The target was a ferrous iron transporter FeoA-like domain-containing protein from Eubacteriales.

Target sequence: MSLSDLQIGQSGVIQSISGNEKLAKRLLALGCLEGTEVKLKARSPFKDPLIITFRGFDLAIRKNDAKNIILA

Starting antibody Fv, numbered sequentially along each chain: VH: QVQLVQSGAEVKKPGASVKVSCKASGYTFTNHYMHWVRQAPGQGLEWMGYILPKSGKTKYHQNFKDRVTMTRDTSISTAYMELSRLRSDDTAVYYCARRDYLPGLNKGFGYWGQGTTVTVSS VL: DIVMSQSPSSLSASVGDRVTITCKSSQSLSPYSSDKPLLAWYQQKPGKSPKLLIYWASKLESGVPDRFSGSGSGTDFTLTISSLQPEDFATYYCQQFLRGTTFGQGTKLEIK

Structure prediction before any mutation:
Amino acid sequence: MSLSDLQIGQSGVIQSISGNEKLAKRLLALGCLEGTEVKLKARSPFKDPLIITFRGFDLAIRKNDAKNIILA
Amino acid sequence: QVQLVQSGAEVKKPGASVKVSCKASGYTFTNHYMHWVRQAPGQGLEWMGYILPKSGKTKYHQNFKDRVTMTRDTSISTAYMELSRLRSDDTAVYYCARRDYLPGLNKGFGYWGQGTTVTVSS
Amino acid sequence: DIVMSQSPSSLSASVGDRVTITCKSSQSLSPYSSDKPLLAWYQQKPGKSPKLLIYWASKLESGVPDRFSGSGSGTDFTLTISSLQPEDFATYYCQQFLRGTTFGQGTKLEIK
Repeated sequence: MSLSDLQIGQSGVIQSISGNEKLAKRLLALGCLEGTEVKLKARSPFKDPLIITFRGFDLAIRKNDAKNIILA
Repeated sequence: QVQLVQSGAEVKKPGASVKVSCKASGYTFTNHYMHWVRQAPGQGLEWMGYILPKSGKTKYHQNFKDRVTMTRDTSISTAYMELSRLRSDDTAVYYCARRDYLPGLNKGFGYWGQGTTVTVSS
Repeated sequence: DIVMSQSPSSLSASVGDRVTITCKSSQSLSPYSSDKPLLAWYQQKPGKSPKLLIYWASKLESGVPDRFSGSGSGTDFTLTISSLQPEDFATYYCQQFLRGTTFGQGTKLEIK
């Protein structure tokens, strides 16, 4: 299951992050790593991007980038 | 230079516990996962689990979850692995290893401690 | 757990030979559109800690000789030594880090 498979309001725990280097660097800087619980807060009207929340932060993530974030 | 320096060899009897330390230097200790990996004589590498020193959050492999405790002391940049109820098949070299990121993506274990030999014998 | 299977378990080769070691995972290590499979290769000499050789299946770690190379995607990966040197006597391990981590069982390379 990847981050892109979450339903609105559903949470998951990150197992790995791959693909987009700039996103991975930003997630690392925000403390969003393996073991972080993230929740899908919203999808845009066009279903891209996804809005996730963790530790009080909201972050927009492209759907294809979310497919490379593997959840437990 | 990143260094991981582990505590010395241990000889234990079955049923005892062992606590191995791993002192880190040359980087910001709290920012990187510390992993523990063991290797029985003549055998392959076996992942035991990790700790994130900033939060103390751990994940243990199912084979060890009931017997392993991983902790850290951030004031001395040291990680610990304690294995309880030791059996003879726990005889192994125990390594600490740091997860590497570049650029923010996990690239495996770039830095390893020198290993700590733990011998469990009657 | 993702199972990592290495082949062969051991081999002998001569200095100058081309050597190929394979690693097969029970699940794809190449998530959607990623060119960075979550697979690493390690070299371990007797009595020493493992040394990272290759990450993301094909990227050479700093300081590793360019006779080492890696390839593969999905579930099938190879480590190649293009011209074997005496110092390459070691055991080689693959590792996945897509879900937790697991190592292959190792391949022992003996130099004739």

Every structure here was a computer model, and every effect on binding was predicted from those models rather than measured.

## Design 1: heavy Tyr33Arg

Heavy Tyr33Arg, in CDR-H1, lowered predicted affinity relative to the starting antibody, our current lead. The tyrosine had rested against target Leu33 and Glu34 and hydrogen-bonded to the Glu34 backbone. Arginine might seem a natural partner for glutamate, but this variant could not be placed reliably on the target.

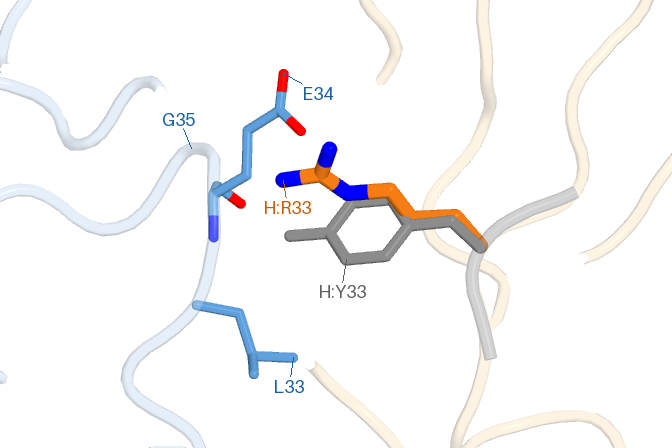
Heavy Tyr33Arg overlaid on the lead's pose, with the old side chain gray, the new one orange, and target Leu33, Glu34 and Gly35 blue. The close-ups each come from a single predicted structure, whose polar contacts are dashed; only those that persist from model to model count as bonds in the text.

## Design 2: heavy Tyr101Asn

In CDR-H3, heavy Tyr101Asn was predicted to be deleterious. The tyrosine had leaned on Leu28, in a target helix. The new complex was uncertain, but a small, polar asparagine would plausibly cover that leucine less well.

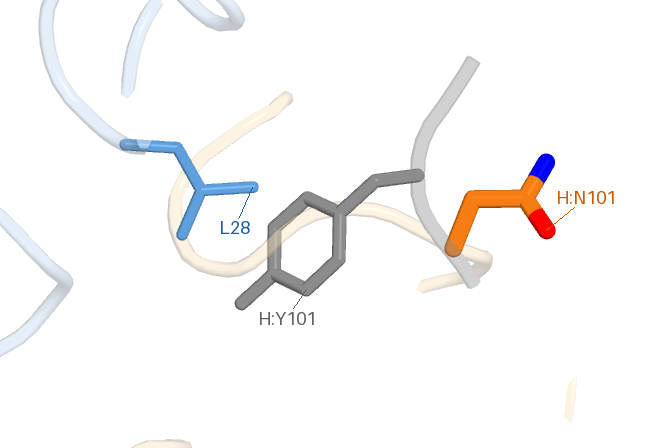
Heavy Tyr101Asn beside target Leu28.

## Design 3: light Tyr32Lys

Computed binding went down sharply with light Tyr32Lys. This CDR-L1 tyrosine had lain against target Asn64 and Lys67, its backbone hydrogen-bonded to target Asn68. No dependable pose emerged, so we can only infer that trading a ring for a positive charge suited Lys67 poorly.

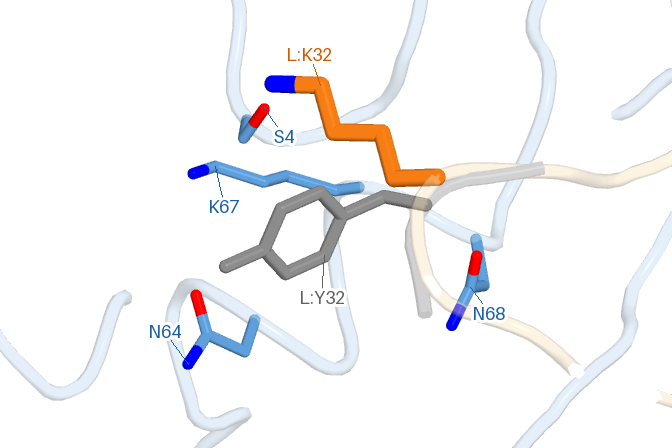
Light Tyr32Lys overlaid on the lead's pose, near target Asn64, Lys67 and Asn68.

## Design 4: heavy Tyr33Lys

Back in CDR-H1, heavy Tyr33Lys gave lower predicted affinity. Its contacts could not be established. Still, like arginine, it suggested that a positive charge near target Glu34 could not make up for the ring's packing.

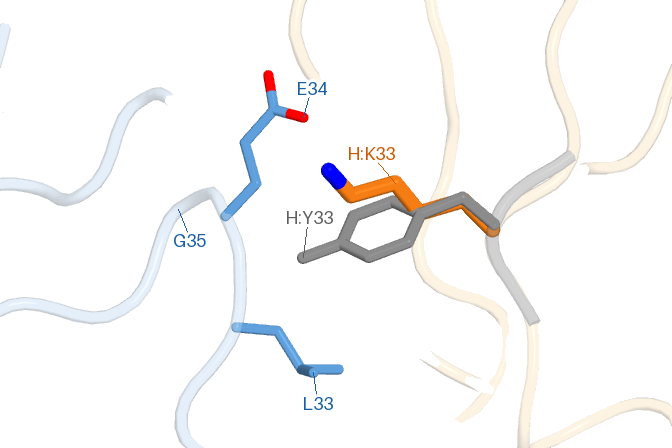
Heavy Tyr33Lys superimposed on the lead's pose, beside target Leu33, Glu34 and Gly35.

## Design 5: heavy Tyr101Lys

With heavy Tyr101Lys, computed binding went down. The model left the lysine's position unresolved. Although lysine has a long hydrocarbon stem, it is flexible and charged, and probably made a poorer neighbor for target Leu28 than tyrosine had.

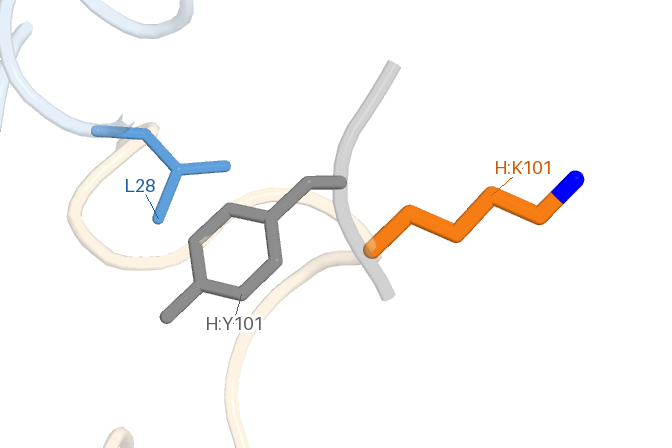
Heavy Tyr101Lys next to target Leu28.

## Design 6: light Pro31Ser

The replacement light Pro31Ser was predicted to be deleterious. Proline had only grazed target Ser18 and Asn68, and the variant had no trustworthy pose, so contacts explained little. Perhaps proline's rigidity helped hold CDR-L1 in shape.

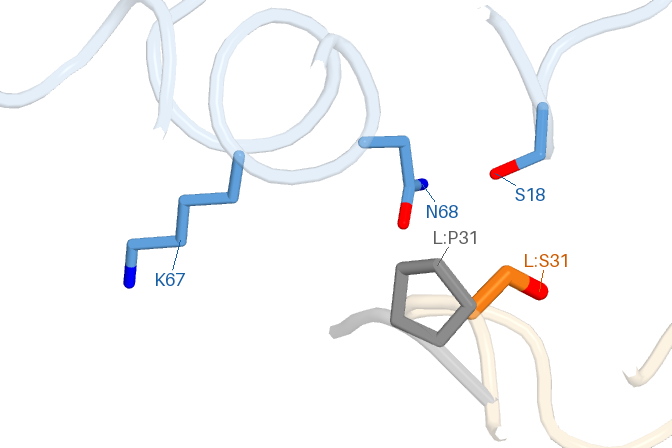
Light Pro31Ser with target Ser18, Lys67 and Asn68.

## Design 7: light Leu38Tyr

Predicted affinity was lower for light Leu38Tyr. Leucine had sat against Ser18, in a target loop. The larger tyrosine may have crowded that spot, though the modelled complex was too uncertain to show it.

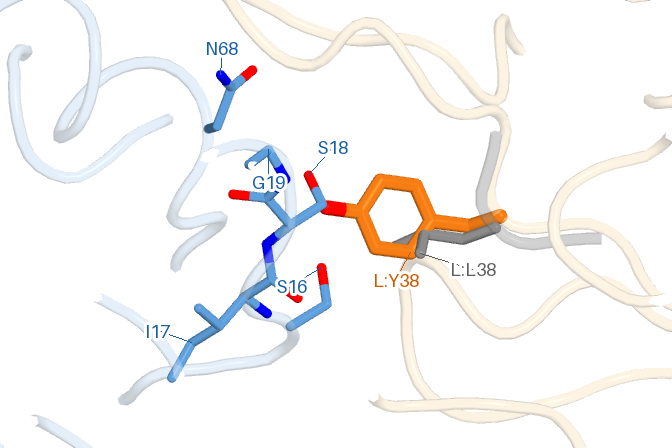
Light Leu38Tyr overlaid on the lead's pose, near target Ile17, Ser18 and Gly19.

## Design 8: heavy Gly104Tyr

Heavy Gly104Tyr sent computed binding far down. Glycine had just brushed target Ala24, Lys25 and Leu28, and tyrosine yielded no convincing arrangement. There may have been no room for a ring, or CDR-H3 may have needed glycine's backbone freedom.

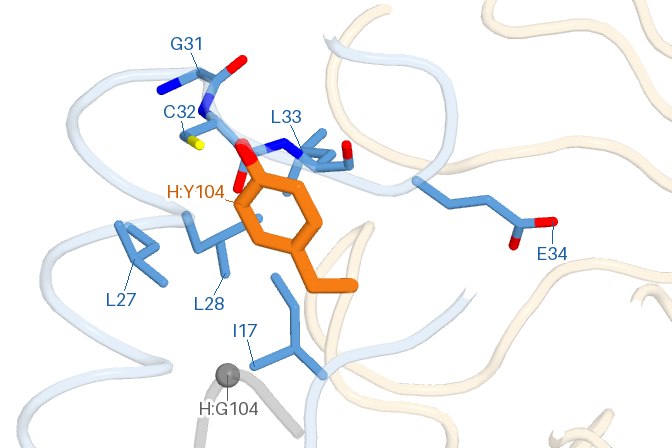
Heavy Gly104Tyr superimposed on the lead's pose, among target Ile17, Leu27, Leu28 and Leu33.

## Design 9: light Pro31Leu and Ser34Arg

Together, light Pro31Leu and light Ser34Arg were predicted to be strongly deleterious. Both original residues had skimmed target Ser18 and Asn68, and the serine also Gly19. Added bulk might have disturbed the loop, but the pose was unreliable and neither replacement could be blamed alone.

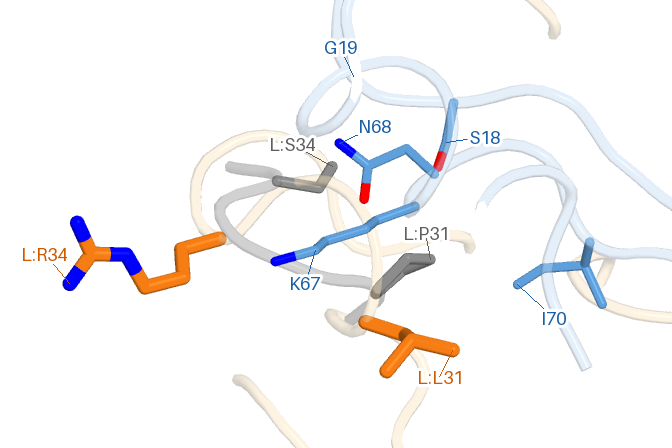
Light Pro31Leu and Ser34Arg overlaid on the lead's pose, near target Ser18, Gly19 and Asn68.

## Design 10: heavy Tyr101Ile

For heavy Tyr101Ile, predicted affinity was much lower. We might have expected isoleucine to suit target Leu28, yet it fared worse than asparagine or lysine, with no clear structure to tell us why. Hydrophobicity alone was apparently no substitute for tyrosine.

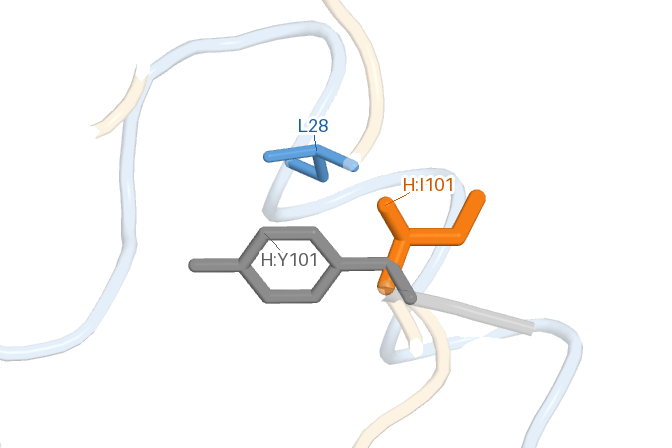
Heavy Tyr101Ile alongside target Leu28.

## Design 11: heavy Tyr33Met

Heavy Tyr33Met brought computed binding down. Whether methionine still reached target Leu33 and Glu34 was unclear. Since it is uncharged, the likelier problem shared with arginine and lysine was the missing aromatic ring. The starting antibody remained the current lead.

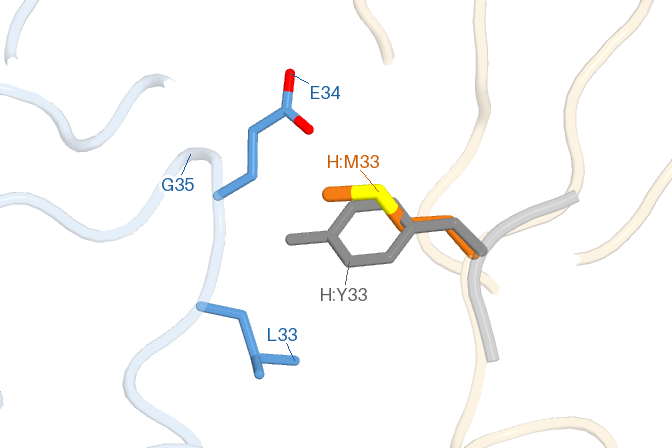
Heavy Tyr33Met superimposed on the lead's pose, beside target Leu33, Glu34 and Gly35.

## Design 12: heavy Lys59Ser and Pro103Leu

Combining heavy Lys59Ser with heavy Pro103Leu was predicted to be beneficial. The lysine had hydrogen-bonded to target Gln15, whereas serine made no lasting contact. The proline had touched target Glu21, and leucine reached both Glu21 and Lys25, while heavy Leu105 lost its contact with Glu21.

Leucine may have helped by covering the hydrocarbon stems of those charged helix residues, but the replacements were never tested separately. Both were carried forward as the current lead.

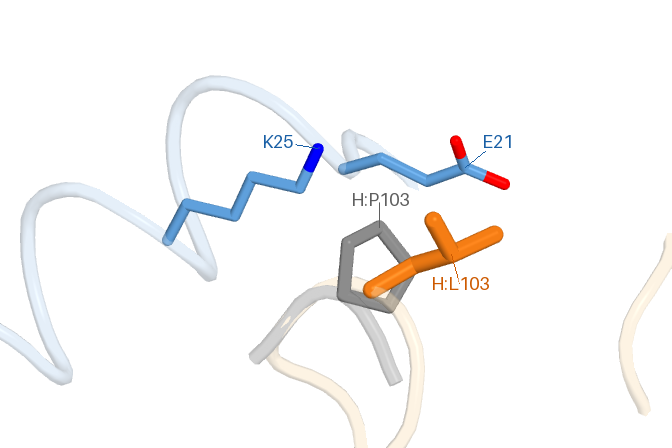
Heavy Pro103Leu with target Glu21 and Lys25.

## Design 13: heavy Leu105Phe and light Tyr32Arg

Heavy Leu105Phe with light Tyr32Arg gave much lower predicted affinity than the current lead. Phenylalanine kept leucine's contacts with target Ser18 and Ala24 and added Gly19, Asn20 and Glu21. Arginine, however, lost tyrosine's hydrogen bonds to target Asn64 and Asn68 and put a positive charge against Lys67.

Elsewhere, heavy Tyr101 gained a hydrogen bond to target Glu34, but light Lys36 lost its salt bridge to target Glu21. Repulsion would fit the earlier light Tyr32Lys result, although the phenylalanine's share remained unknown.

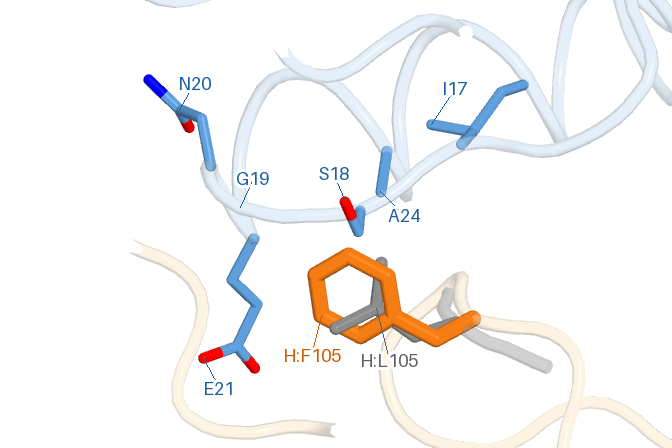
Heavy Leu105Phe among target Ser18, Gly19, Asn20, Glu21 and Ala24.

## Design 14: heavy Arg99Gly

Computed binding went down steeply with heavy Arg99Gly. Arginine had pressed against target Glu34 and formed a salt bridge with it. The variant found no reliable pose, but glycine has no side chain to supply either interaction, and it may also have loosened CDR-H3.

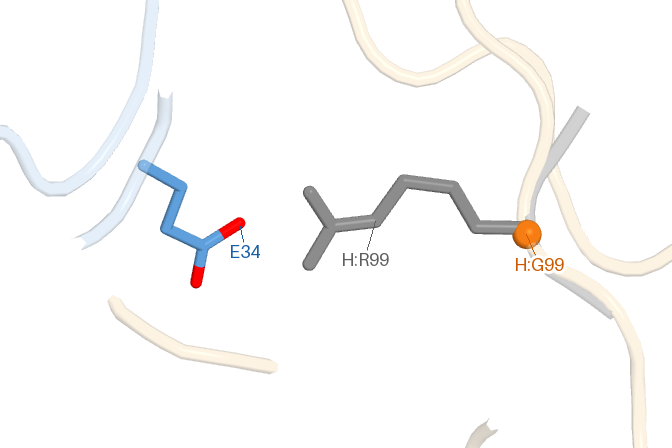
Heavy Arg99Gly overlaid on the lead's pose, beside target Glu34.

## Design 15: heavy Tyr50Arg and light Ser34Thr

Pairing heavy Tyr50Arg with light Ser34Thr lowered predicted affinity. Arginine lay against target Glu34, as tyrosine had, without gaining a salt bridge. Serine had faintly touched target Ser18, Gly19 and Asn68, while threonine held no consistent contact.

Heavy Asn106 gained a hydrogen bond to target Glu34, and heavy Leu105 regained Glu21. Meanwhile, heavy Lys57, heavy Leu103 and light Pro31 drew away from target Gly35, Lys25 and Asn68, respectively. Those losses perhaps outweighed the gains.

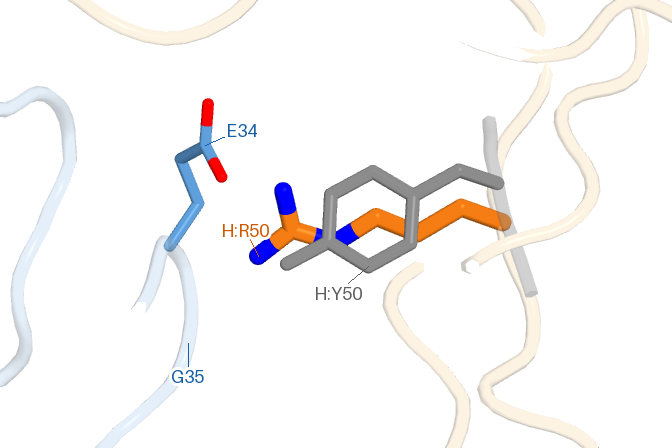
Heavy Tyr50Arg near target Glu34 and Gly35.

## Design 16: heavy Tyr33Phe

With heavy Tyr33Phe, predicted affinity was much higher. Removing the hydroxyl gave up the hydrogen bond to the target Glu34 backbone, and the pose shifted. The ring left target Leu33 and nestled among Ile14, Gln15, Glu34 and Ala72.

Heavy His32 now hydrogen-bonded to target Glu34, and heavy Tyr50 moved from Glu34 to Gln15. Heavy Lys57 left target Gly35, and heavy Tyr101 left target Leu28. Taken with arginine, lysine and methionine, this suggested that the ring was the valuable part, and that without its hydroxyl it could occupy a better site. This design became the current lead.

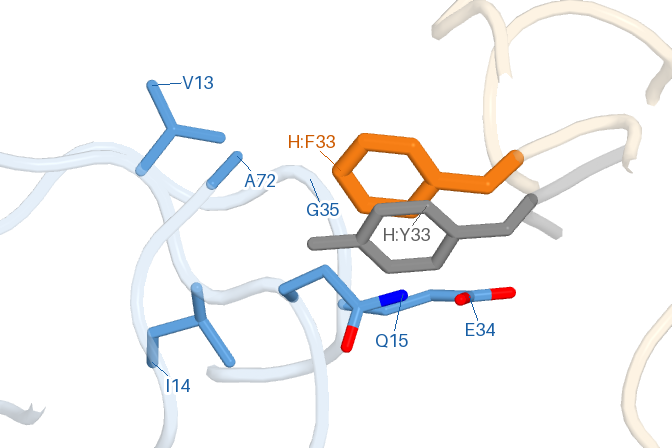
Heavy Tyr33Phe, with the previous binder overlaid on the new pose, near target Ile14, Gln15, Glu34 and Ala72.

## Design 17: heavy Tyr101Phe and Leu105Ile

Heavy Tyr101Phe plus heavy Leu105Ile was predicted to be strongly deleterious. In the shifted pose, the tyrosine had hydrogen-bonded to target Glu34, and phenylalanine kept only the packing. Isoleucine retained target Glu21 and Ala24 but lost leucine's contacts with Ser18 and Gly19.

Heavy Tyr50 also lost its packing against target Gln15, heavy Arg99 a hydrogen bond to Gln15, and heavy Lys57 its contact with target Ala72. The missing hydroxyl, the altered branching or both could have been responsible, and neither replacement was kept.

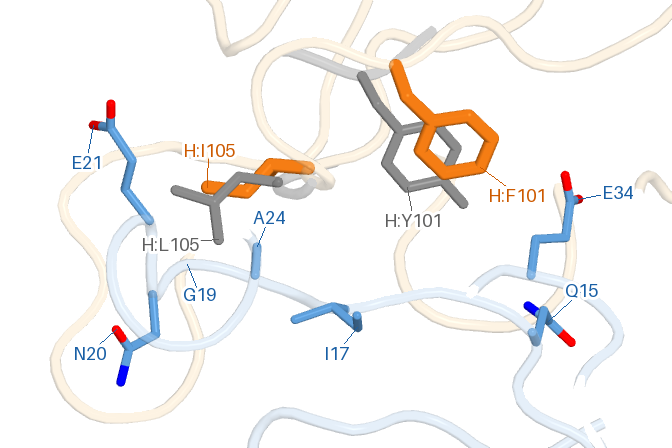
Heavy Tyr101Phe and Leu105Ile with target Gly19, Glu21, Ala24 and Glu34.

## What the predictions favored

The best overall was design 16, carrying heavy Tyr33Phe, Lys59Ser and Pro103Leu. Its interface was modelled with confidence, and its predicted affinity was far higher than the starting antibody's.

Its sequence: VH: QVQLVQSGAEVKKPGASVKVSCKASGYTFTNHFMHWVRQAPGQGLEWMGYILPKSGKTSYHQNFKDRVTMTRDTSISTAYMELSRLRSDDTAVYYCARRDYLLGLNKGFGYWGQGTTVTVSS VL: DIVMSQSPSSLSASVGDRVTITCKSSQSLSPYSSDKPLLAWYQQKPGKSPKLLIYWASKLESGVPDRFSGSGSGTDFTLTISSLQPEDFATYYCQQFLRGTTFGQGTKLEIK

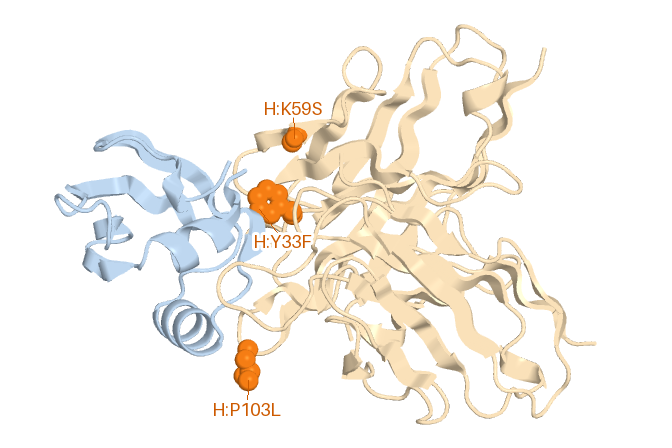
The final complex, with the target pale blue, the binder pale orange, and side chains that differ from the start as orange spheres.

So what did this target want? Around target Gln15 and Glu34, the predictions favored phenylalanine at heavy 33, supported by hydrogen-bonding partners: heavy His32 and Tyr101 for Glu34, and heavy Arg99 for Gln15, with heavy Tyr50 packed alongside. Along target Ser18 to Lys25, they favored leucines at heavy 103 and 105 and light 38, although neither heavy position was tested alone. Light Tyr32 supplied a ring against target Asn64 and Lys67, and light Lys36 a positive charge for target Glu21.

The predictions argued against positive charge at light 32, non-aromatic side chains at heavy 33 or 101, and bulky rings at heavy 104 or light 38. They also favored keeping heavy Arg99 and light Pro31 intact.